Researcher: The target is a bacterial DUF5615 domain-containing protein: MSLRIYLDDCAFSYRLRQLLQAAGHEVQIPGEADPPLTGAADDSHFAYARETAQAILTYNPTDFLHLHKLTPDHPGILAVYQDNDPSRDMTYADIVRAIANLENTITSVVGGFWILNAYQW

The starting binder is a nanobody: QVQLQESGGGLVQAGGSLRLSCTTSGFSSDPIAESWFRQAPGEEREFVGAIYWKFDYADYADSVKGRFTISRDNAKNTFYLQMNSLKTEDTAVYYCAARGDDPYSSGRYKDYWGQGTQVTVSS

Predicted structure:
Amino acid sequence: MSLRIYLDDCAFSYRLRQLLQAAGHEVQIPGEADPPLTGAADDSHFAYARETAQAILTYNPTDFLHLHKLTPDHPGILAVYQDNDPSRDMTYADIVRAIANLENTITSVVGGFWILNAYQW
Amino acid sequence: QVQLQESGGGLVQAGGSLRLSCTTSGFSSDPIAESWFRQAPGEEREFVGAIYWKFDYADYADSVKGRFTISRDNAKNTFYLQMNSLKTEDTAVYYCAARGDDPYSSGRYKDYWGQGTQVTVSS
């Protein structure tokens, strides 16, 4: 399965985008929004992803869980929890694998708040 | 040394309920995720659900949504799978799993698994 994925500012990485694209996903970054959303607040990224029917990938699970509870009607939230410890944090390859595992578990990411850390099997 | 042990499996009639427990020990810190999987004979192991204790939030596979609930008791180092409205299709060996670290892993998160407990749902 392929997704349309918007990377928020905290998750934005050209290397992560390349790996997600190689896995068959369409990926947009904040600088490609019209107008560009580089540096915008989390709710602006969330609103944009909703408007454009894109799942949003974020490293800020706390703020996006709050947004999910306020506005459950969205294309999907893919959250990554990071400890700021490279020995514990998900690598970009881990994120790609977790998305593939999630897709094998559910029929659609739409409307869900998905913490990818639990899908690294 | 990390250990996970399931308990509470058994025979139950369709429409009934059963609660599985998973007791954990040996982690250096609380696991980031605690999950349940199941495997029926001749099938691949499938994800049932996970709880992210840090956020008090749980995800479930479509096949069990609304019927199964995962919960946690931090004081007992135990997490649970409450299974309601059981169907014969739920018959499987159920495994608990957790992602965390131990004193000997140098801080790297790993997946740890229990040995499994049989759940049989009769018609």

How does it sit, numbering each chain sequentially?

Modeller: Nothing here has been assayed; structures and binding effects alike are model predictions. The binder's CDR2 lays Y52, F55, Y57 and D59 across a largely hydrophobic target patch: strand residues F113, W114 and I115, with P61, L65 and Y81. CDR1 touches target Y81 and A118, while CDR3 makes polar contacts with target D83, R88 and Q120. Framework residues F37 and F47 meet the target's terminal W121.

Researcher: What does R99Y do in CDR3?

Modeller: Predicted affinity falls sharply. R99 lies against target Q120 and hydrogen-bonds to it, whereas the mutant cannot be placed reliably on the target. A rigid ring may be unable to follow arginine's flexible path.

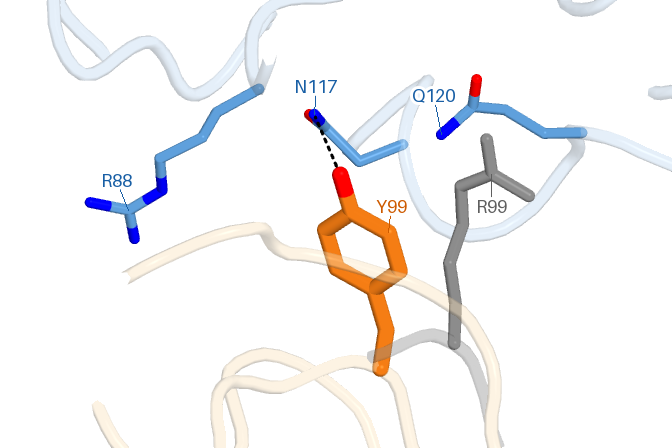
R99Y near target R88, N117 and Q120, with the old side chain gray, the new one orange and target residues blue. The close-ups each come from a single predicted structure, whose polar contacts are dashed; the text goes by what most predictions agree on, which may be fewer bonds.

Researcher: And D59W in CDR2?

Modeller: Predicted affinity is about the same. Aspartate rests against target W114, but tryptophan only grazes it, and the binder shifts. Binder I32 gains target A118 and Y57 gains H68, while the framework loses contacts with target T105, Y119 and W121. These changes may cancel, and the mutation is not kept.

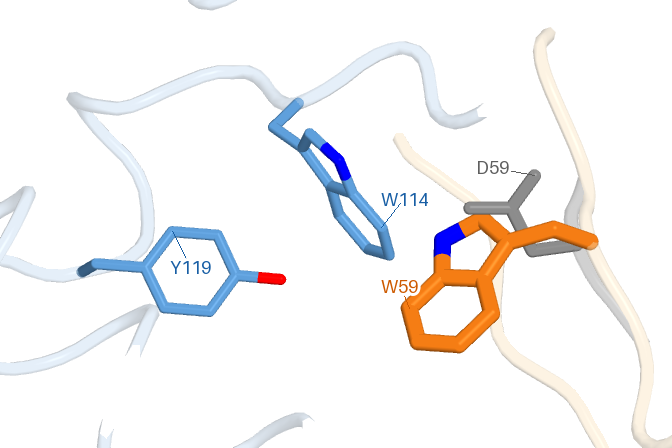
D59W beside target W114 and Y119, with the old binder laid onto the new pose.

Researcher: What about R99S?

Modeller: This mutant is a poorer predicted binder. Serine gives up target Q120 and hydrogen-bonds to the backbone of N117, while binder R108 gains a backbone bond to target S87. Apparently neither replaces what the long arginine provides.

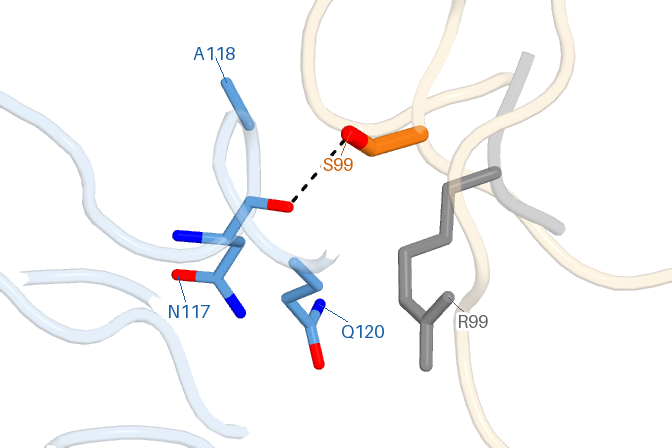
R99S with target N117, A118 and Q120.

Researcher: How does R99H fare?

Modeller: Predicted affinity falls, so the starting sequence remains the working design. Histidine keeps both the packing and the hydrogen bond with target Q120, leaving the loss unexplained by contacts. Arginine's length or positive charge may matter.

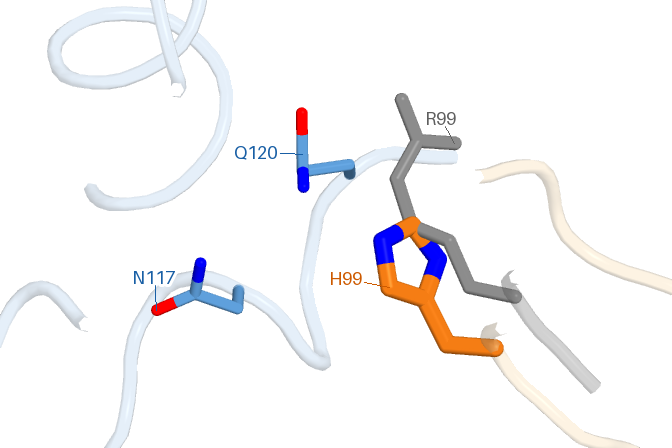
R99H with target N117 and Q120.

Researcher: What happens with A33V in CDR1?

Modeller: It is a better predicted binder and becomes the working design. Both side chains touch A118, in a target helix. Valine's additional methyl groups plausibly fill the space against that small nonpolar residue more snugly.

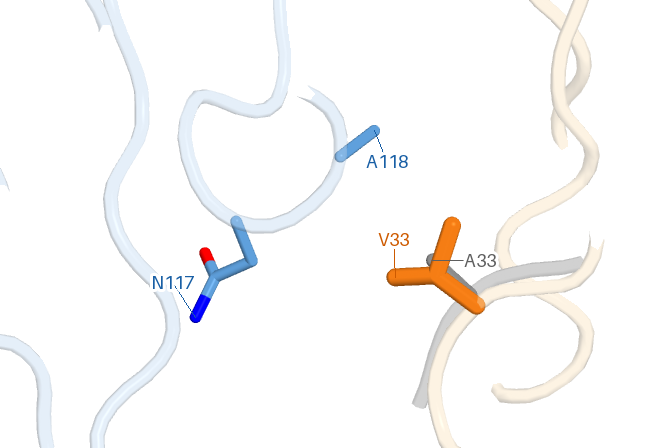
A33V beside target N117 and A118.

Researcher: On that background, what does S106G do?

Modeller: Predicted affinity hardly moves. Neither serine nor glycine at this CDR3 position makes a lasting contact with the target, so the hydroxyl seems dispensable. The working design keeps S106.

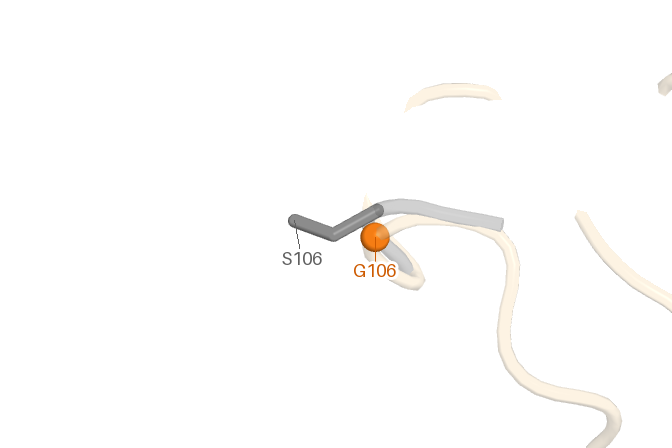
S106G, with no target residue close enough to draw.

Researcher: What about R99T/Y109D?

Modeller: The pair gives a much poorer predicted binder, with no dependable bound arrangement. In the working design, R99 holds target Q120, and Y109 hydrogen-bonds to target D83 and R88 while leaning on the latter. An aspartate near D83 could be repelled, but the two mutations' effects cannot be separated.

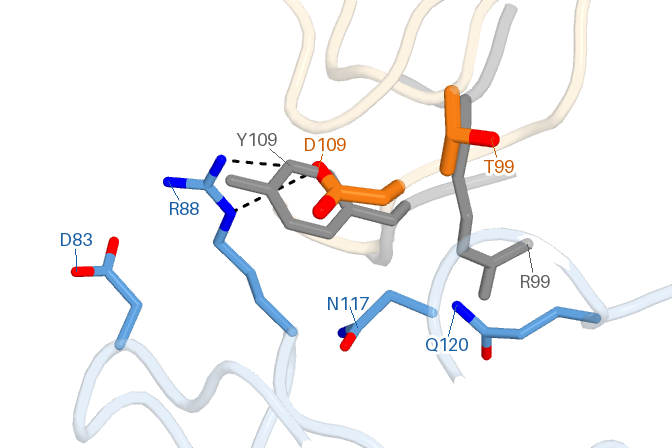
R99T/Y109D with target D83, R88, N117 and Q120.

Researcher: And P103A, also in CDR3?

Modeller: There is no real change in predicted affinity. Neither residue consistently reaches the target, and proline's restraint on the loop appears unimportant here. P103 stays.

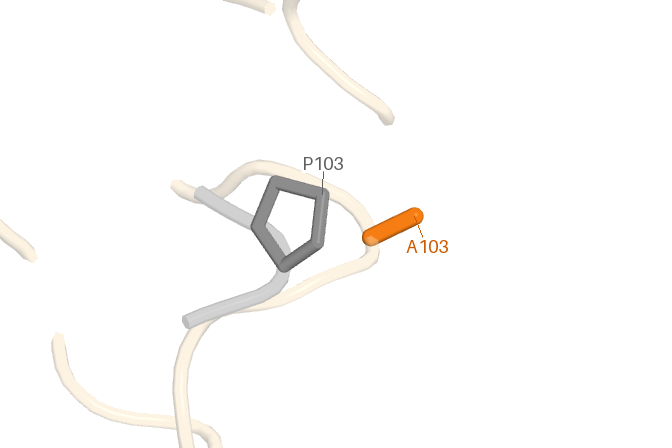
P103A, with no target residue within drawing range.

Researcher: What comes of R108H?

Modeller: Predicted affinity stays level. Arginine only brushes S87 in a target loop, whereas histidine settles against it and hydrogen-bonds to its backbone. The added bond may merely replace one to water, and the mutation is not carried forward.

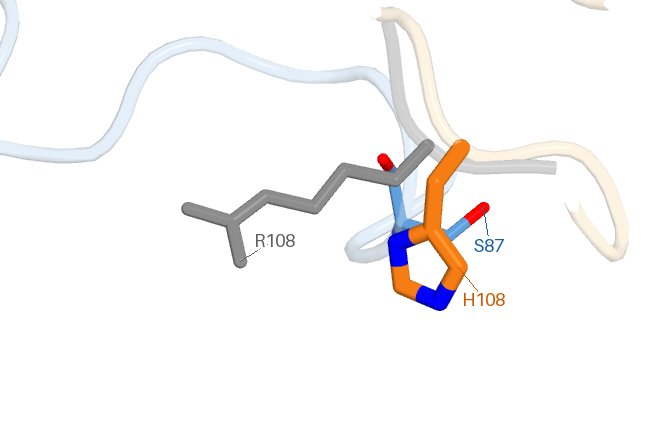
R108H beside target S87.

Researcher: How does R99S behave with V33 present?

Modeller: Predicted affinity falls steeply. Arginine's contact with target Q120 is removed, and this time no credible complex emerges. Serine is unfavorable on both backgrounds, though the contacts do not explain why the loss is larger here.

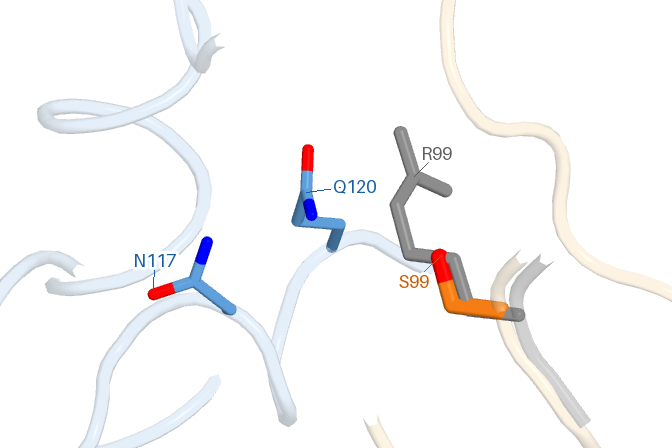
R99S with target N117 and Q120.

Researcher: What does D59P/R99G do?

Modeller: It is a far poorer predicted binder whose position on the target is uncertain. In the working design, D59 touches target W114 and hydrogen-bonds to Y119, while R99 engages Q120. Proline could distort the backbone, but removing the arginine side chain might be damaging enough alone.

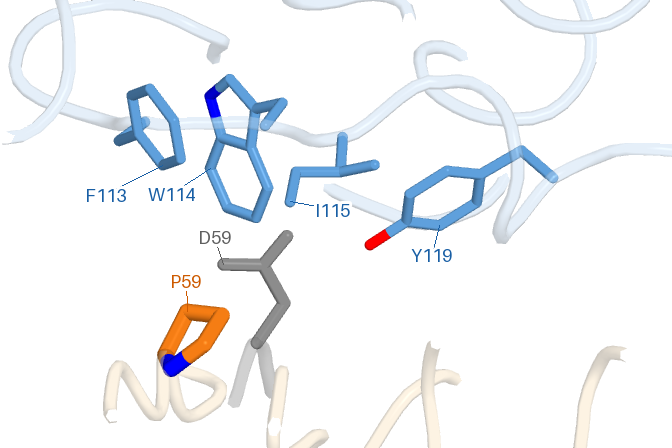
D59P with target F113, W114, I115 and Y119.

Researcher: And V33M/R99Y?

Modeller: Predicted affinity falls a long way, and no trustworthy placement remains. Methionine might crowd target A118, where valine fits. However, R99Y alone has a similar effect on the starting design, so methionine cannot be judged. The working design still carries only A33V.

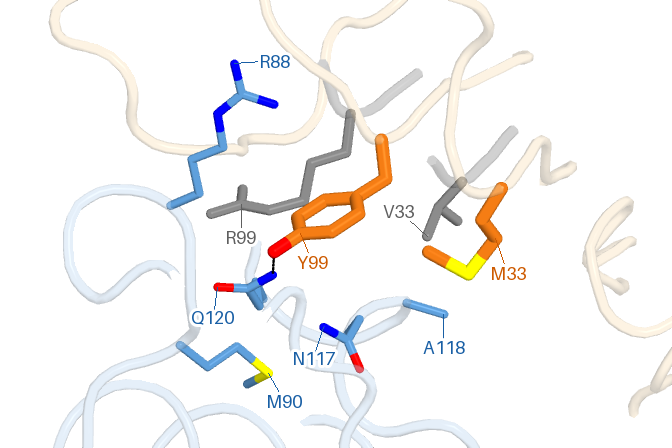
V33M/R99Y with target R88, M90, N117, A118 and Q120.

Researcher: What about F55V in CDR2?

Modeller: The mutant is a comparable predicted binder and is not adopted. Phenylalanine spans target P61, T62, Y81 and I115. Valine retains only I115, and binder K54 loses a hydrogen bond to target Y81. The contacts do not reveal why this costs so little, but the ring seems unnecessary.

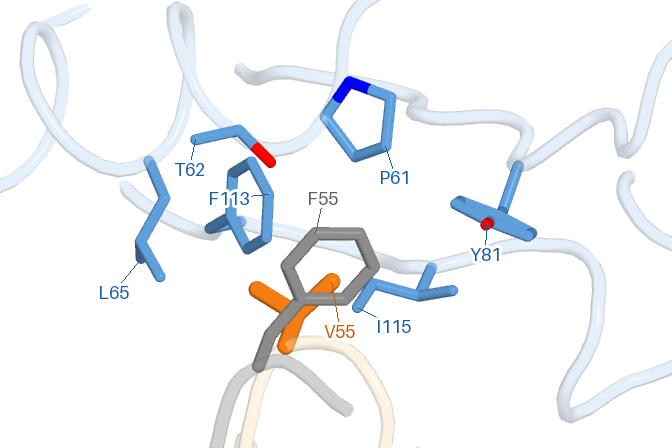
F55V among target P61, T62, L65, Y81, F113 and I115.

Researcher: How does F55L/D59W fare?

Modeller: Predicted affinity rises, and both mutations join the working design. L55 keeps target P61 and T62 and trades Y81 and I115 for L65. W59 preserves aspartate's W114 contact and Y119 hydrogen bond while adding packing against target I115, A118 and Y119. Binder D62 loses a bond to the backbone of target T107.

Broader nonpolar coverage may explain the gain. Neither mutation can take sole credit, since D59W alone is neutral on the starting design and F55L has no single mutant.

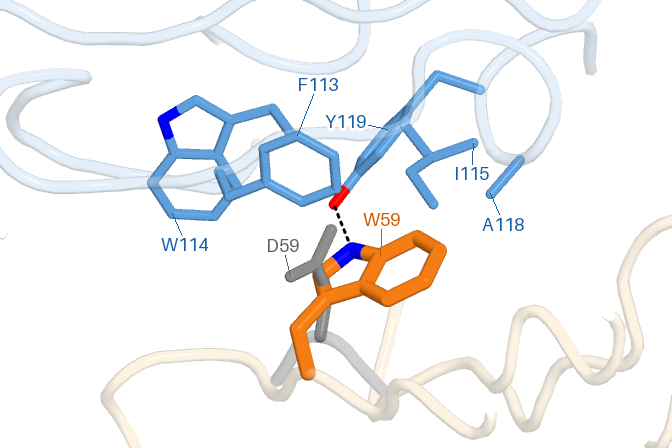
D59W with target F113, W114, I115, A118 and Y119.

Researcher: What does Y52F do nearby?

Modeller: It gives a better predicted binder and is carried forward. Either ring sits against target Y81 and I115. Hydrogen bonds from binder Y57 to the target's F113 backbone and from binder Y109 to target D83 disappear, so the contacts offer no obvious reason. Y52 no longer has the bond to the I115 backbone that it makes in the starting design, and removing an unpaired hydroxyl from greasy surroundings may help.

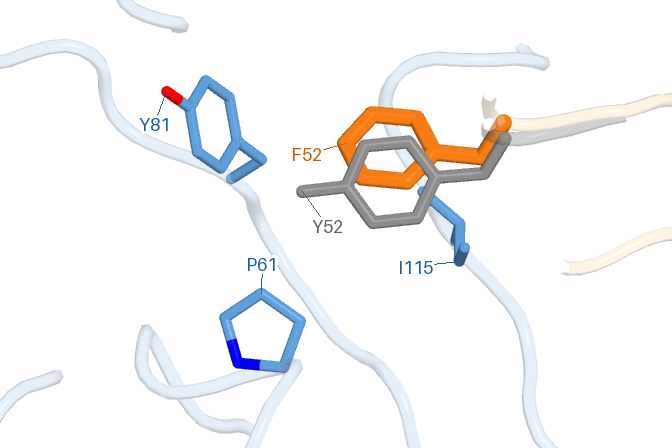
Y52F beside target P61, Y81 and I115.

Researcher: And W59A?

Modeller: Predicted affinity is essentially unchanged, so W59 stays. Of tryptophan's target partners W114, I115, A118 and Y119, alanine touches only Y119. Some CDR1 and L55 contacts also go, but binder F52 gains target N117, L55 gains Y81, and K54 forms a salt bridge with D83. These adjustments may compensate for the missing bulk.

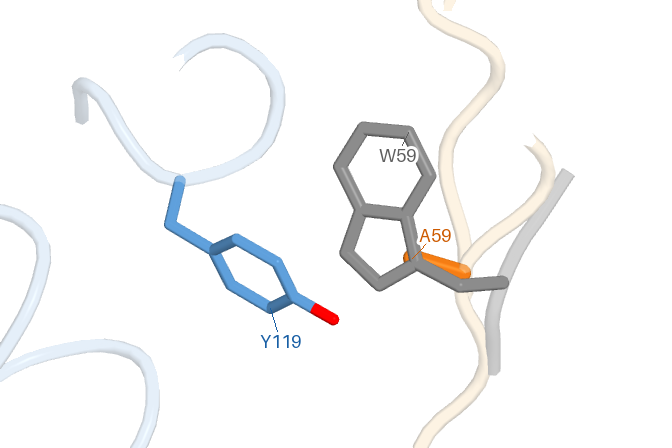
W59A beside target Y119, with the old binder laid onto the new pose.

Researcher: What happens with D101Q in CDR3?

Modeller: The result is a similar predicted binder, and D101 is retained. Its salt bridge with target R88 becomes simple packing with glutamine, and the backbone of binder G107 loses its bond to R88. Perhaps these polar interactions barely repay the cost of shedding water.

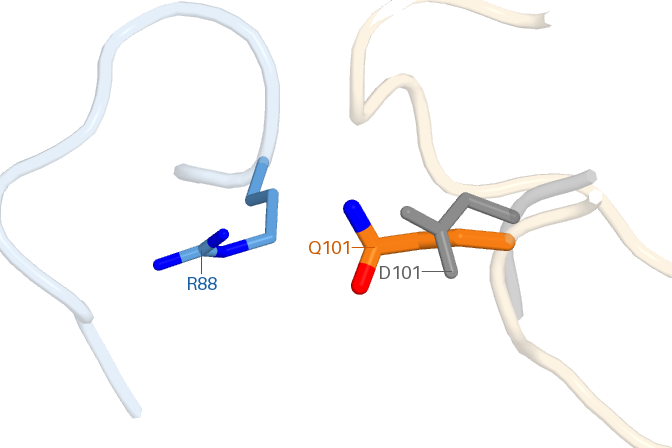
D101Q beside target R88.

Researcher: What about W59L?

Modeller: Predicted affinity rises, and this becomes the working design. Leucine still contacts target W114, I115 and Y119, giving up A118 and the Y119 hydrogen bond. Binder F52 gains target N117, Y57 gains I115, and D62 makes a backbone bond with T105, though L55 leaves T62. A smaller hydrophobic side chain may cover the strand while letting its neighbors settle closer.

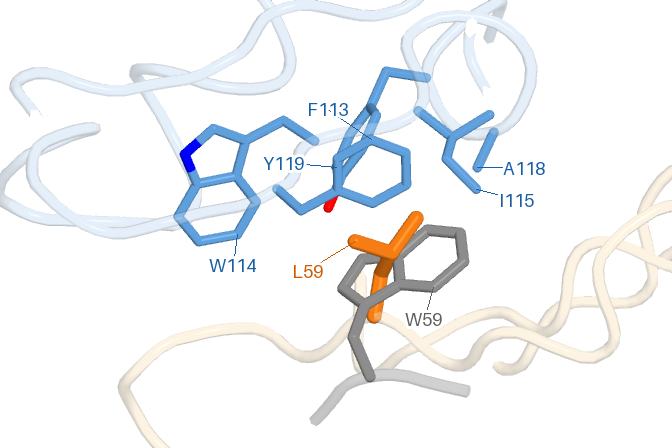
W59L with target F113, W114, I115, A118 and Y119.

Researcher: Which design comes out best overall?

Modeller: A33V/Y52F/F55L/D59L is a far better predicted binder than the start, and its interface is modelled with confidence. Its sequence is: QVQLQESGGGLVQAGGSLRLSCTTSGFSSDPIVESWFRQAPGEEREFVGAIFWKLDYALYADSVKGRFTISRDNAKNTFYLQMNSLKTEDTAVYYCAARGDDPYSSGRYKDYWGQGTQVTVSS

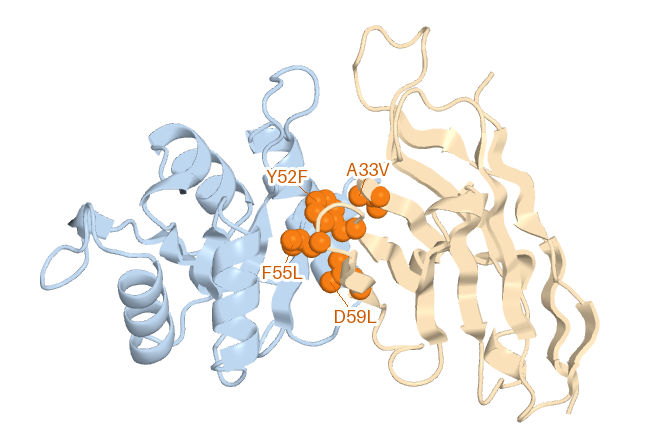
The whole final complex, with the target pale blue, the binder pale orange and side chains that differ from the start as orange spheres.

Researcher: What does this target want from a binder?

Modeller: The predictions favor well-fitted nonpolar side chains around the target's F113 to Y119 stretch. That means binder valine at 33 against N117 and A118, phenylalanine at 52 against Y81 and I115, and leucine at 59 against W114, I115 and Y119. Fit seems to matter more than bulk at 59. Binder L55 and Y57 extend this surface, although leucine's own contribution at 55 is unresolved. Framework F37 and F47 cover target W121 and D62 meets T105 to T107, but no mutant probes those positions.

In CDR3, the predictions favor keeping arginine at 99 against target Q120. Replacing it is the main thing to avoid, as every mutant lacking it is a poorer predicted binder, even when the hydrogen bond survives. Y109, beside target D83 and R88, is prudent to keep, though it is never changed alone. The mutations at binder 101, 103, 106 and 108 make little predicted difference, so an extra hydrogen bond in that loop is not by itself a reason to expect tighter binding.